Interviewer: How does a small protein grip an exposed strand edge, with backbone groups to pair and both aromatic and charged side chains nearby? That is the problem posed by this cupin 2 conserved barrel domain protein from Leptospiraceae.

The target sequence is: MAAQYYDIQDSRRIFGSEVELMKFLKSLLIKDYKIYEMQNEKGTIVPYHAHAHTETILVLEGVMRLIIEEDIVDIYPGQMVTIQPFAVHMAAFPQESGARFYLLYSERGKQKLFPQQD

The starting 79-residue minibinder is: MSDEDYTVELLSVKREDKEDATVYRQVYRTSEGREVSAAVIVEGELISLYLESTEASPAIRRHMRANFPQVVEAILAAR

Folding the sequences together gives this model.
């Protein structure tokens, strides 16, 4: 699913295995990308904000609810969302388990971190 | 009503130097008469803007998106 300010992809359709995903993530670290694993509890609110860089979020467990500009989207395990620079968004965690996810970004403002599947 | 009629006025800016970041705390007054607090956080080359409220209206959010690139350019030019 794609929109003006974000694009949603399924990591399992992009990578053939967890091994291939992990190799890709390691390659990003060599290119000076930042990768953070986060765990947020149900009820955590990340207030409205924007970044001067592209941000990719890969949900591992639970559900992340985003309001990106005026769209409301839920990101499920295995899905990733790439949010464009300057796009204003907030996050909520409505599931009892919260969510566990990776945050991936480059300080140099890369637009996409994951290869496109064509 | 047009988004061109919606305005915000910067009331104050406070710079806070922290160990790994510089924070510019901002207060705006909107054309609707509301005060909105924001923080621009600079961590090396990473620049982010946070509203300190989860209830920001769509008009405020659109203004943020439209104005934030100029704020980033100003910060980078001052380095």
């Amino acid at each position: 699913m794609a929109a003006q300010y974000y694009d949603i992809q399924d990591s399992r359709r992009i990578f053939g295995s967890e091994v291939e995903l992990m190799k890709f993530l390691k390659s990003l670290l060599i290119k000076d990308y930042k990768i953070y694993e986060m765990q947020n509890e149900k009820g955590t609110i990340v207030p409205y904000h924007a970044h001067a860089h592209t941000e990719t979020i890969l949900v591992l467990e639970g559900v992340m609810r985003l309001i990106i500009e005026e769209d409301i989207v839920d990101i499920y395990p295995g899905q990733m969302v790439t949010i464009q620079p300057f796009a204003v968004h907030m996050a909520a965690f409505p599931q009892e388990s919260g969510a566990r996810f990776y945050l991936l970004y480059s300080e140099r403002g890369k637009q996409k971190l994951f290869p496109q599947q064509d | 009503m047009s988004d061109e009629d919606y305005t915000v006025e910067l009331l104050s800016v406070k710079r806070e130097d922290k160990e790994d970041a510089t924070v510019y705390r901002q207060v705006y007054r909107t054309s609707e008469g509301r005060e909105v607090s924001a923080a621009v956080i600079v961590e090396g080359e990473l620049i982010s803007l946070y509203l300190e409220s989860t209830e920001a209206s769509p008009a405020i959010r659109r203004h943020m998106r439209a104005n934030f690139p100029q704020v980033v350019e100003a910060i980078l030019a001052a380095r």

Designer: In the starting model, the binder's fourth strand pairs with the backbone of target Tyr48, Ala50 and Ala52, while its helix lies across target Phe86 and Val88 and reaches Glu69 and Glu70. All structures and effects here are computed by structure prediction, and none is measured.

Interviewer: The first step is Arg61Tyr, in the binder's helix. What happens?

Designer: Predicted binding is far weaker. Arg61 lies against target Tyr48 and Val88 and hydrogen bonds to the backbone of target Glu69, whereas the tyrosine variant cannot be placed reliably. A rigid ring probably cannot reproduce arginine's long, flexible reach and polar tip. The parent sequence, meaning the best so far, stays unchanged.

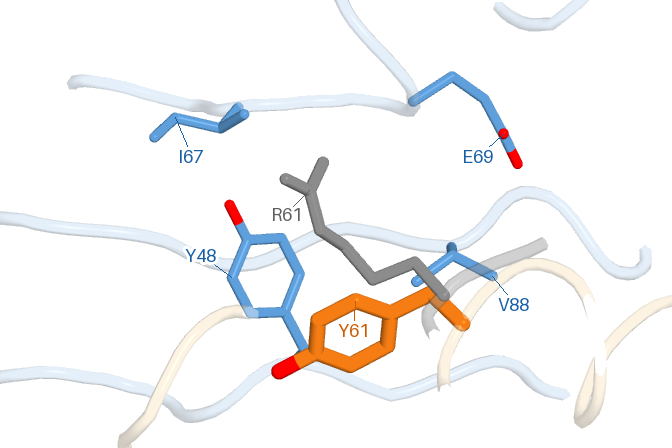
Arg61Tyr near target Tyr48, Ile67, Glu69 and Val88, with the old side chain gray, the new one orange and target residues blue. In every panel, a dashed line is a polar contact in that particular model; the text counts only contacts that most of the models share.

Interviewer: What about Leu49Phe, on the pairing strand?

Designer: It ranks lower and is dropped. Either residue makes the backbone hydrogen bond to target Ala50, so the ring adds no contact of its own. Binder Met64 gains contact with target His49, while binder Thr54 loses target Pro47. The extra bulk may shift how the binder sits.

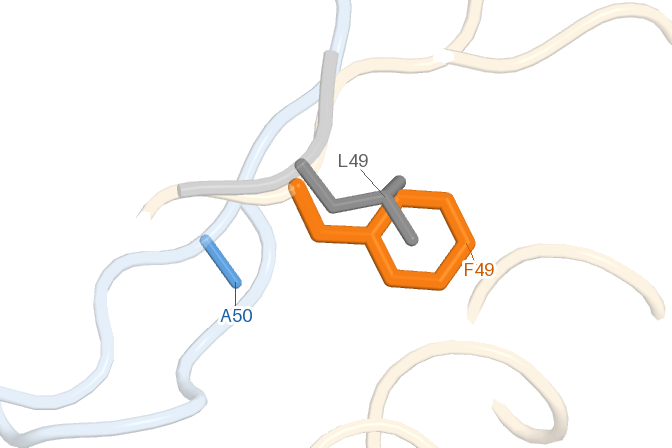
Leu49Phe beside target Ala50.

Interviewer: And Leu51Ala on that strand, with Ala56Ser in the following loop?

Designer: This is a poorer predicted binder, so neither is kept. Ala51 retains the backbone bond and contact with target Tyr48, and Ser56 settles against Tyr48 and target Met90, where alanine only grazed the tyrosine. Despite further new contacts, binder Arg62 loses its salt bridge to target Glu70, and Thr54 loses Pro47. Those losses may outweigh the gains, but I cannot separate the substitutions.

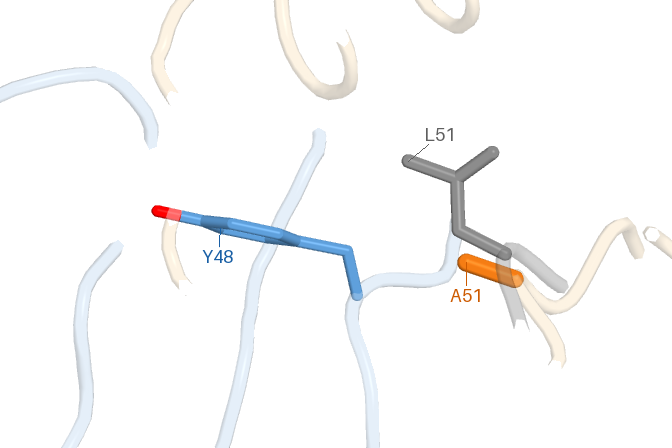
Leu51Ala beside target Tyr48.

Interviewer: What does Pro69Glu do in the binder's helix?

Designer: The modelled interface improves, and this becomes the parent sequence. Both residues touch target Phe86. Elsewhere, binder Ala56 gains contact with target Tyr48 and binder Pro58 with target Glu70, while Met64 leaves target Val88. Proline lacks the backbone NH that helical hydrogen bonding uses, so replacing it may let the helix sit more comfortably.

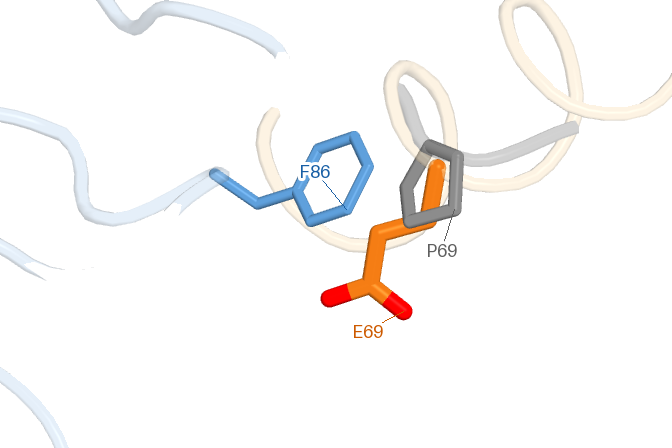
Pro69Glu beside target Phe86.

Interviewer: Next comes Leu51Ile on the strand, with Leu76Glu late in the helix.

Designer: Predicted binding is stronger, and both are carried forward. Ile51 makes the same backbone bond and contact with target Tyr48 as leucine, and neither residue at 76 touches the target steadily at this stage. The contacts therefore don't explain the gain. Isoleucine generally suits strands and glutamate suits exposed helices, so either could contribute.

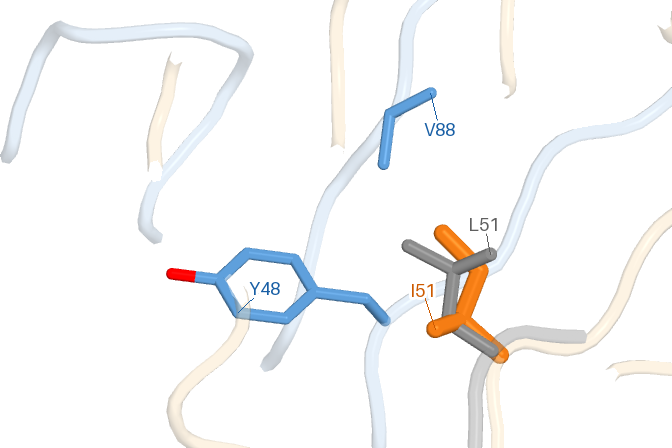
Leu51Ile near target Tyr48 and Val88.

Interviewer: How does Leu49Phe fare together with Phe68Asn in the helix?

Designer: The modelled interface deteriorates sharply, leaving no dependable placement, and the pair is dropped. In the parent sequence, Leu49 pairs with target Ala50, and Phe68 rests on target Ala50, His51 and Phe86. Leu49Phe alone was unfavorable but still docked, so I suspect that trading a large nonpolar ring for a small polar amide adds to the damage.

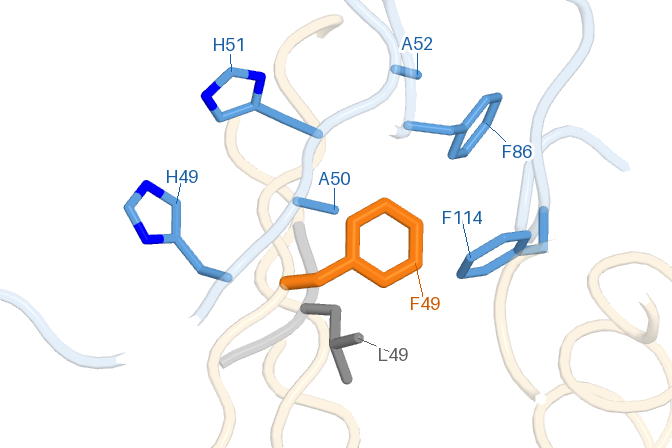
Leu49Phe with target His49, Ala50, His51, Ala52, Phe86 and Phe114.

Interviewer: What about Ile41Val on the third strand and Ser48Asp on the fourth?

Designer: Together they are predicted to boost binding, and both join the parent sequence. Position 41 has no steady target contact either way. Asp48 hydrogen bonds to target His51, as serine did, and binder Leu49 now also nestles against target Ala50. A carboxylate can be a good partner for histidine, but the credit belongs to the pair.

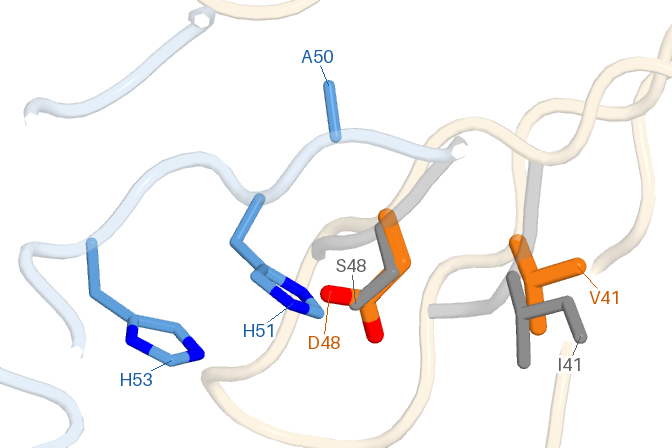
Ser48Asp and Ile41Val, with target Ala50, His51 and His53.

Interviewer: Now Phe68Tyr and Glu69Asp, neighbors in the binder's helix?

Designer: That variant ranks far lower and is discarded. Both original residues touch target Phe86, with Phe68 also covering Ala50 and His51, but the variant has no trustworthy docked position. Tyrosine's hydroxyl may lack room or a partner there, and aspartate is shorter and less suited to helices than glutamate. Either could be responsible.

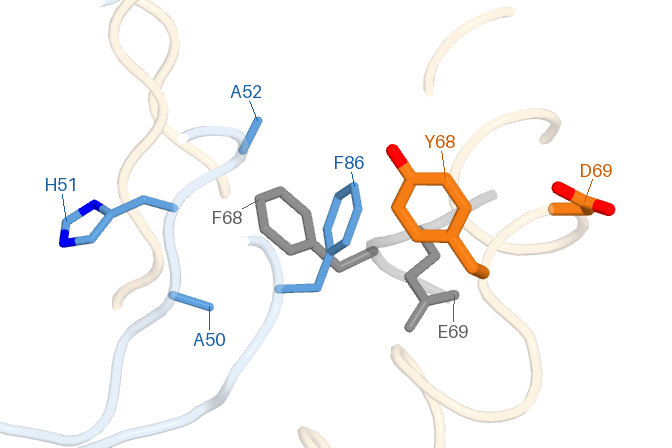
Phe68Tyr and Glu69Asp laid onto the earlier pose, near target Ala50, His51, Ala52 and Phe86.

Interviewer: And Phe68Tyr with Arg61Lys?

Designer: It is a much poorer predicted binder, so the parent sequence stands. By now Arg61 hydrogen bonds to target Tyr48 as well as the backbone of target Glu69. Lysine keeps the charge but lacks the broad guanidinium group that can span such partners. With the ring at 68 also altered and no reliable complex to inspect, the cause stays open.

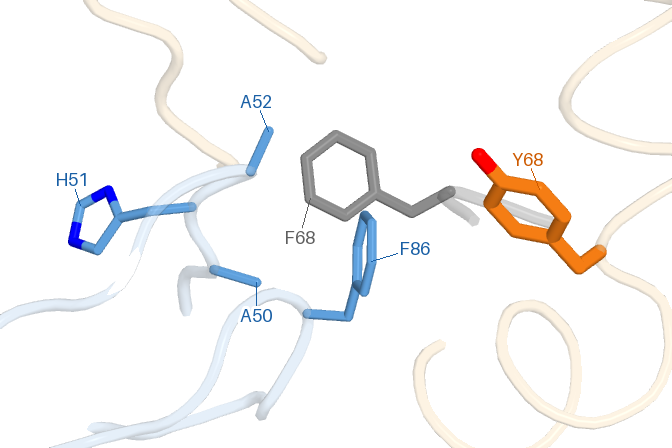
Phe68Tyr laid onto the earlier pose, near target Ala50, His51, Ala52 and Phe86.

Interviewer: What do Glu35Arg and Ser37Arg do on the binder's third strand?

Designer: Predicted binding is essentially unchanged, and they aren't adopted. Neither position has a lasting target contact before or after, so the added positive charge apparently finds no partner.

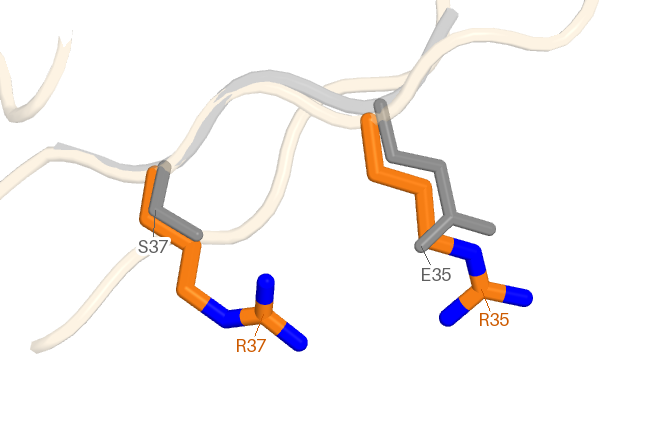
Glu35Arg and Ser37Arg, with no target residue close enough to draw.

Interviewer: And Glu35Arg by itself?

Designer: It ranks about level with the parent sequence, which stays. The position again makes no steady contact, and this suggests that the previous pair wasn't hiding large opposing effects.

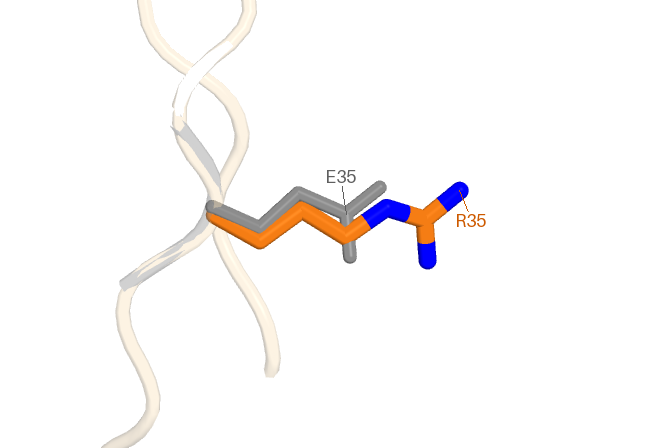
Glu35Arg, with no target residue near enough to show.

Interviewer: What about Leu46Phe, at the start of the pairing strand, with Phe68Tyr?

Designer: This is predicted to diminish binding greatly and isn't kept. Leu46 touches target Glu107 and Phe68 bridges target Ala50, His51 and Phe86, but the variant's position is uncertain. Every variant carrying Tyr68 so far has lost its placement, which implicates the hydroxyl, although that substitution always comes with another.

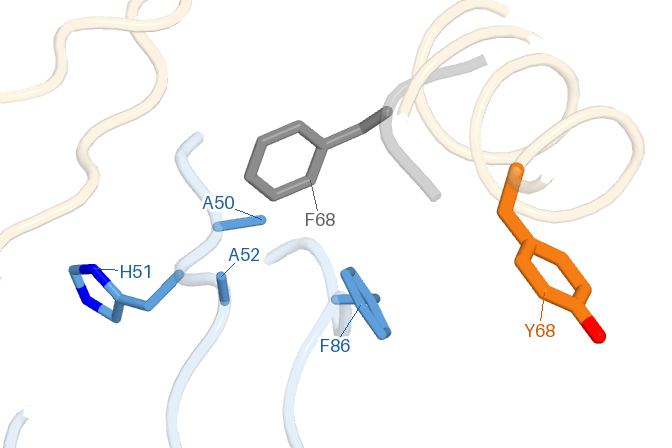
Phe68Tyr overlaid on the earlier pose, beside target Ala50, His51, Ala52 and Phe86.

Interviewer: Does Ser2Pro, near the binder's amino terminus, matter?

Designer: The modelled interface is much the same, and serine stays. Neither residue engages the target steadily, so stiffening this loop seems to have little bearing on the site.

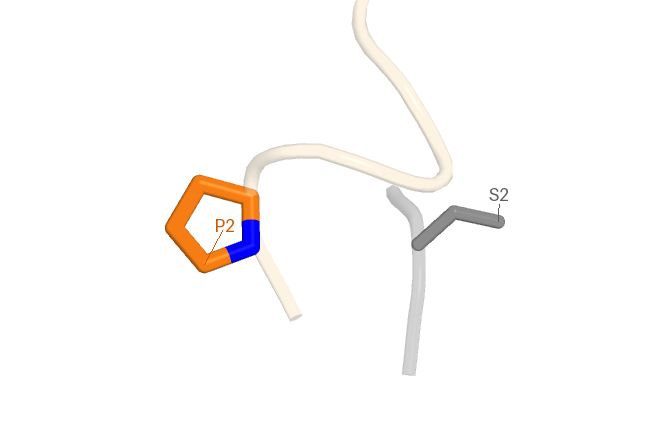
Ser2Pro with the old binder laid onto the new pose and no target residue close enough to draw.

Interviewer: How about Asp48Ile on the strand and Glu76Trp in the helix?

Designer: The ranking hardly moves, and the parent sequence is retained. Ile48 gives up the hydrogen bond to target His51 and only brushes it and Ala50. Glu76, which now has a salt bridge to target Lys110, becomes a tryptophan lying against that lysine. Binder Glu45 goes from touching target Glu107 to being a nearby like charge, and binder Tyr50 loses target His49. Tryptophan's contact may offset the losses, or those polar bonds may contribute little.

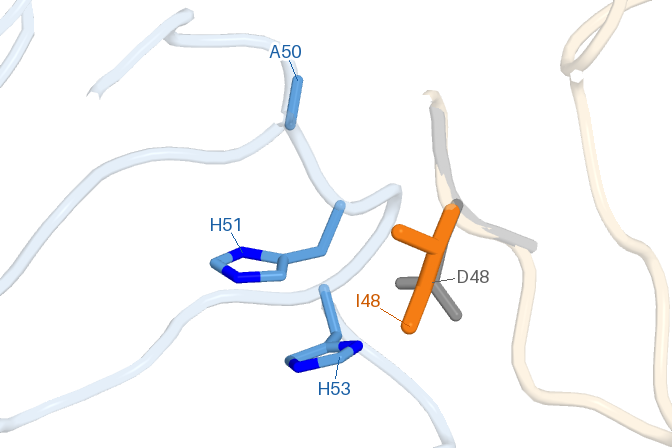
Asp48Ile near target Ala50, His51 and His53.

Interviewer: What happens with Ile51Leu on the strand and Arg65Glu in the helix?

Designer: Predicted binding becomes much weaker, with no credible arrangement of the complex, so both are dropped. Ile51 pairs with target Tyr48, while Arg65 hydrogen bonds to target Tyr5, lies against Phe86 and forms a salt bridge with target Glu69. Earlier designs docked with Leu51, so the likelier cause is the charge reversal, which would set one carboxylate against another.

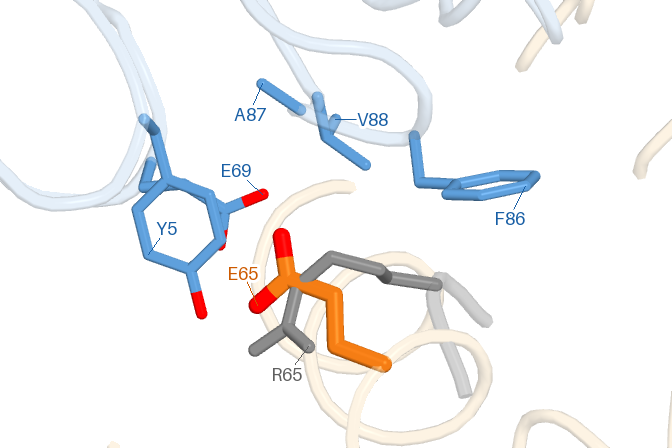
Arg65Glu laid onto the earlier pose, near target Tyr5, Glu69, Phe86, Ala87 and Val88.

Interviewer: And Ile47Met on the strand with Arg61Gln in the helix?

Designer: They rank far lower and aren't retained. Ile47 pairs with the backbone of target Ala52, and Arg61 links target Tyr48, Val88 and Glu69; the variant cannot be positioned with confidence. Methionine can make the same backbone bond, while glutamine is shorter than arginine and uncharged. That points toward position 61, as Arg61Tyr did, though this pair doesn't isolate it.

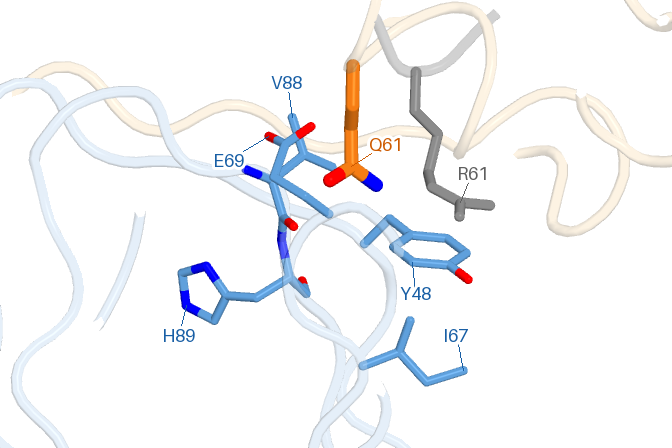
Arg61Gln laid onto the earlier pose, near target Tyr48, Ile67, Glu69, Val88 and His89.

Interviewer: Which design comes out best overall?

Designer: The one carrying Ile41Val, Ser48Asp, Leu51Ile, Pro69Glu and Leu76Glu. It is a far better predicted binder than the start, with a confidently modelled interface.

Its sequence is: MSDEDYTVELLSVKREDKEDATVYRQVYRTSEGREVSAAVVVEGELIDLYIESTEASPAIRRHMRANFEQVVEAIEAAR

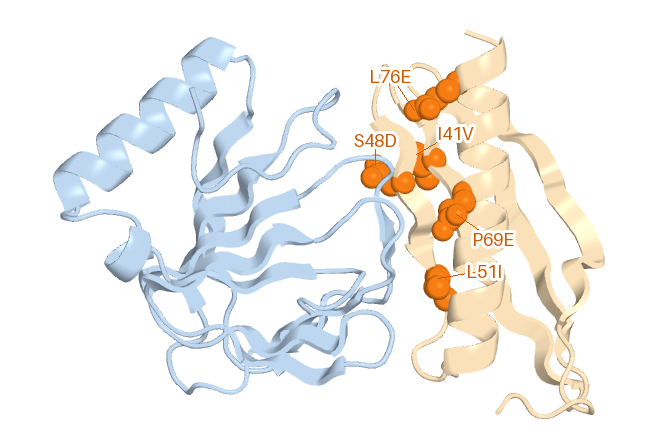
The final complex, with the target pale blue, the binder pale orange and side chains that differ from the start as orange spheres.

Interviewer: So what does this target want from a binder?

Designer: The predictions favor a strand whose positions 47, 49 and 51 pair with target Ala52, Ala50 and Tyr48, using the aliphatic side chains isoleucine, leucine and isoleucine. On the helix, they favor Phe68 over the patch formed by target Ala50, His51 and Phe86, with Val72 alongside and glutamate in place of proline at 69. Arginines complete the interface: Arg61 at target Tyr48 and the Glu69 backbone, Arg62 at target Glu70, and Arg65 at target Tyr5 and Glu69. Binder Asp48 and Glu76 find polar partners but seem replaceable, at least together.

The predictions argue against replacing Arg61 or putting an aromatic ring at 49. On evidence from paired substitutions only, they also discourage a polar group at 68, a negative charge at 65 and shrinking 51 to alanine.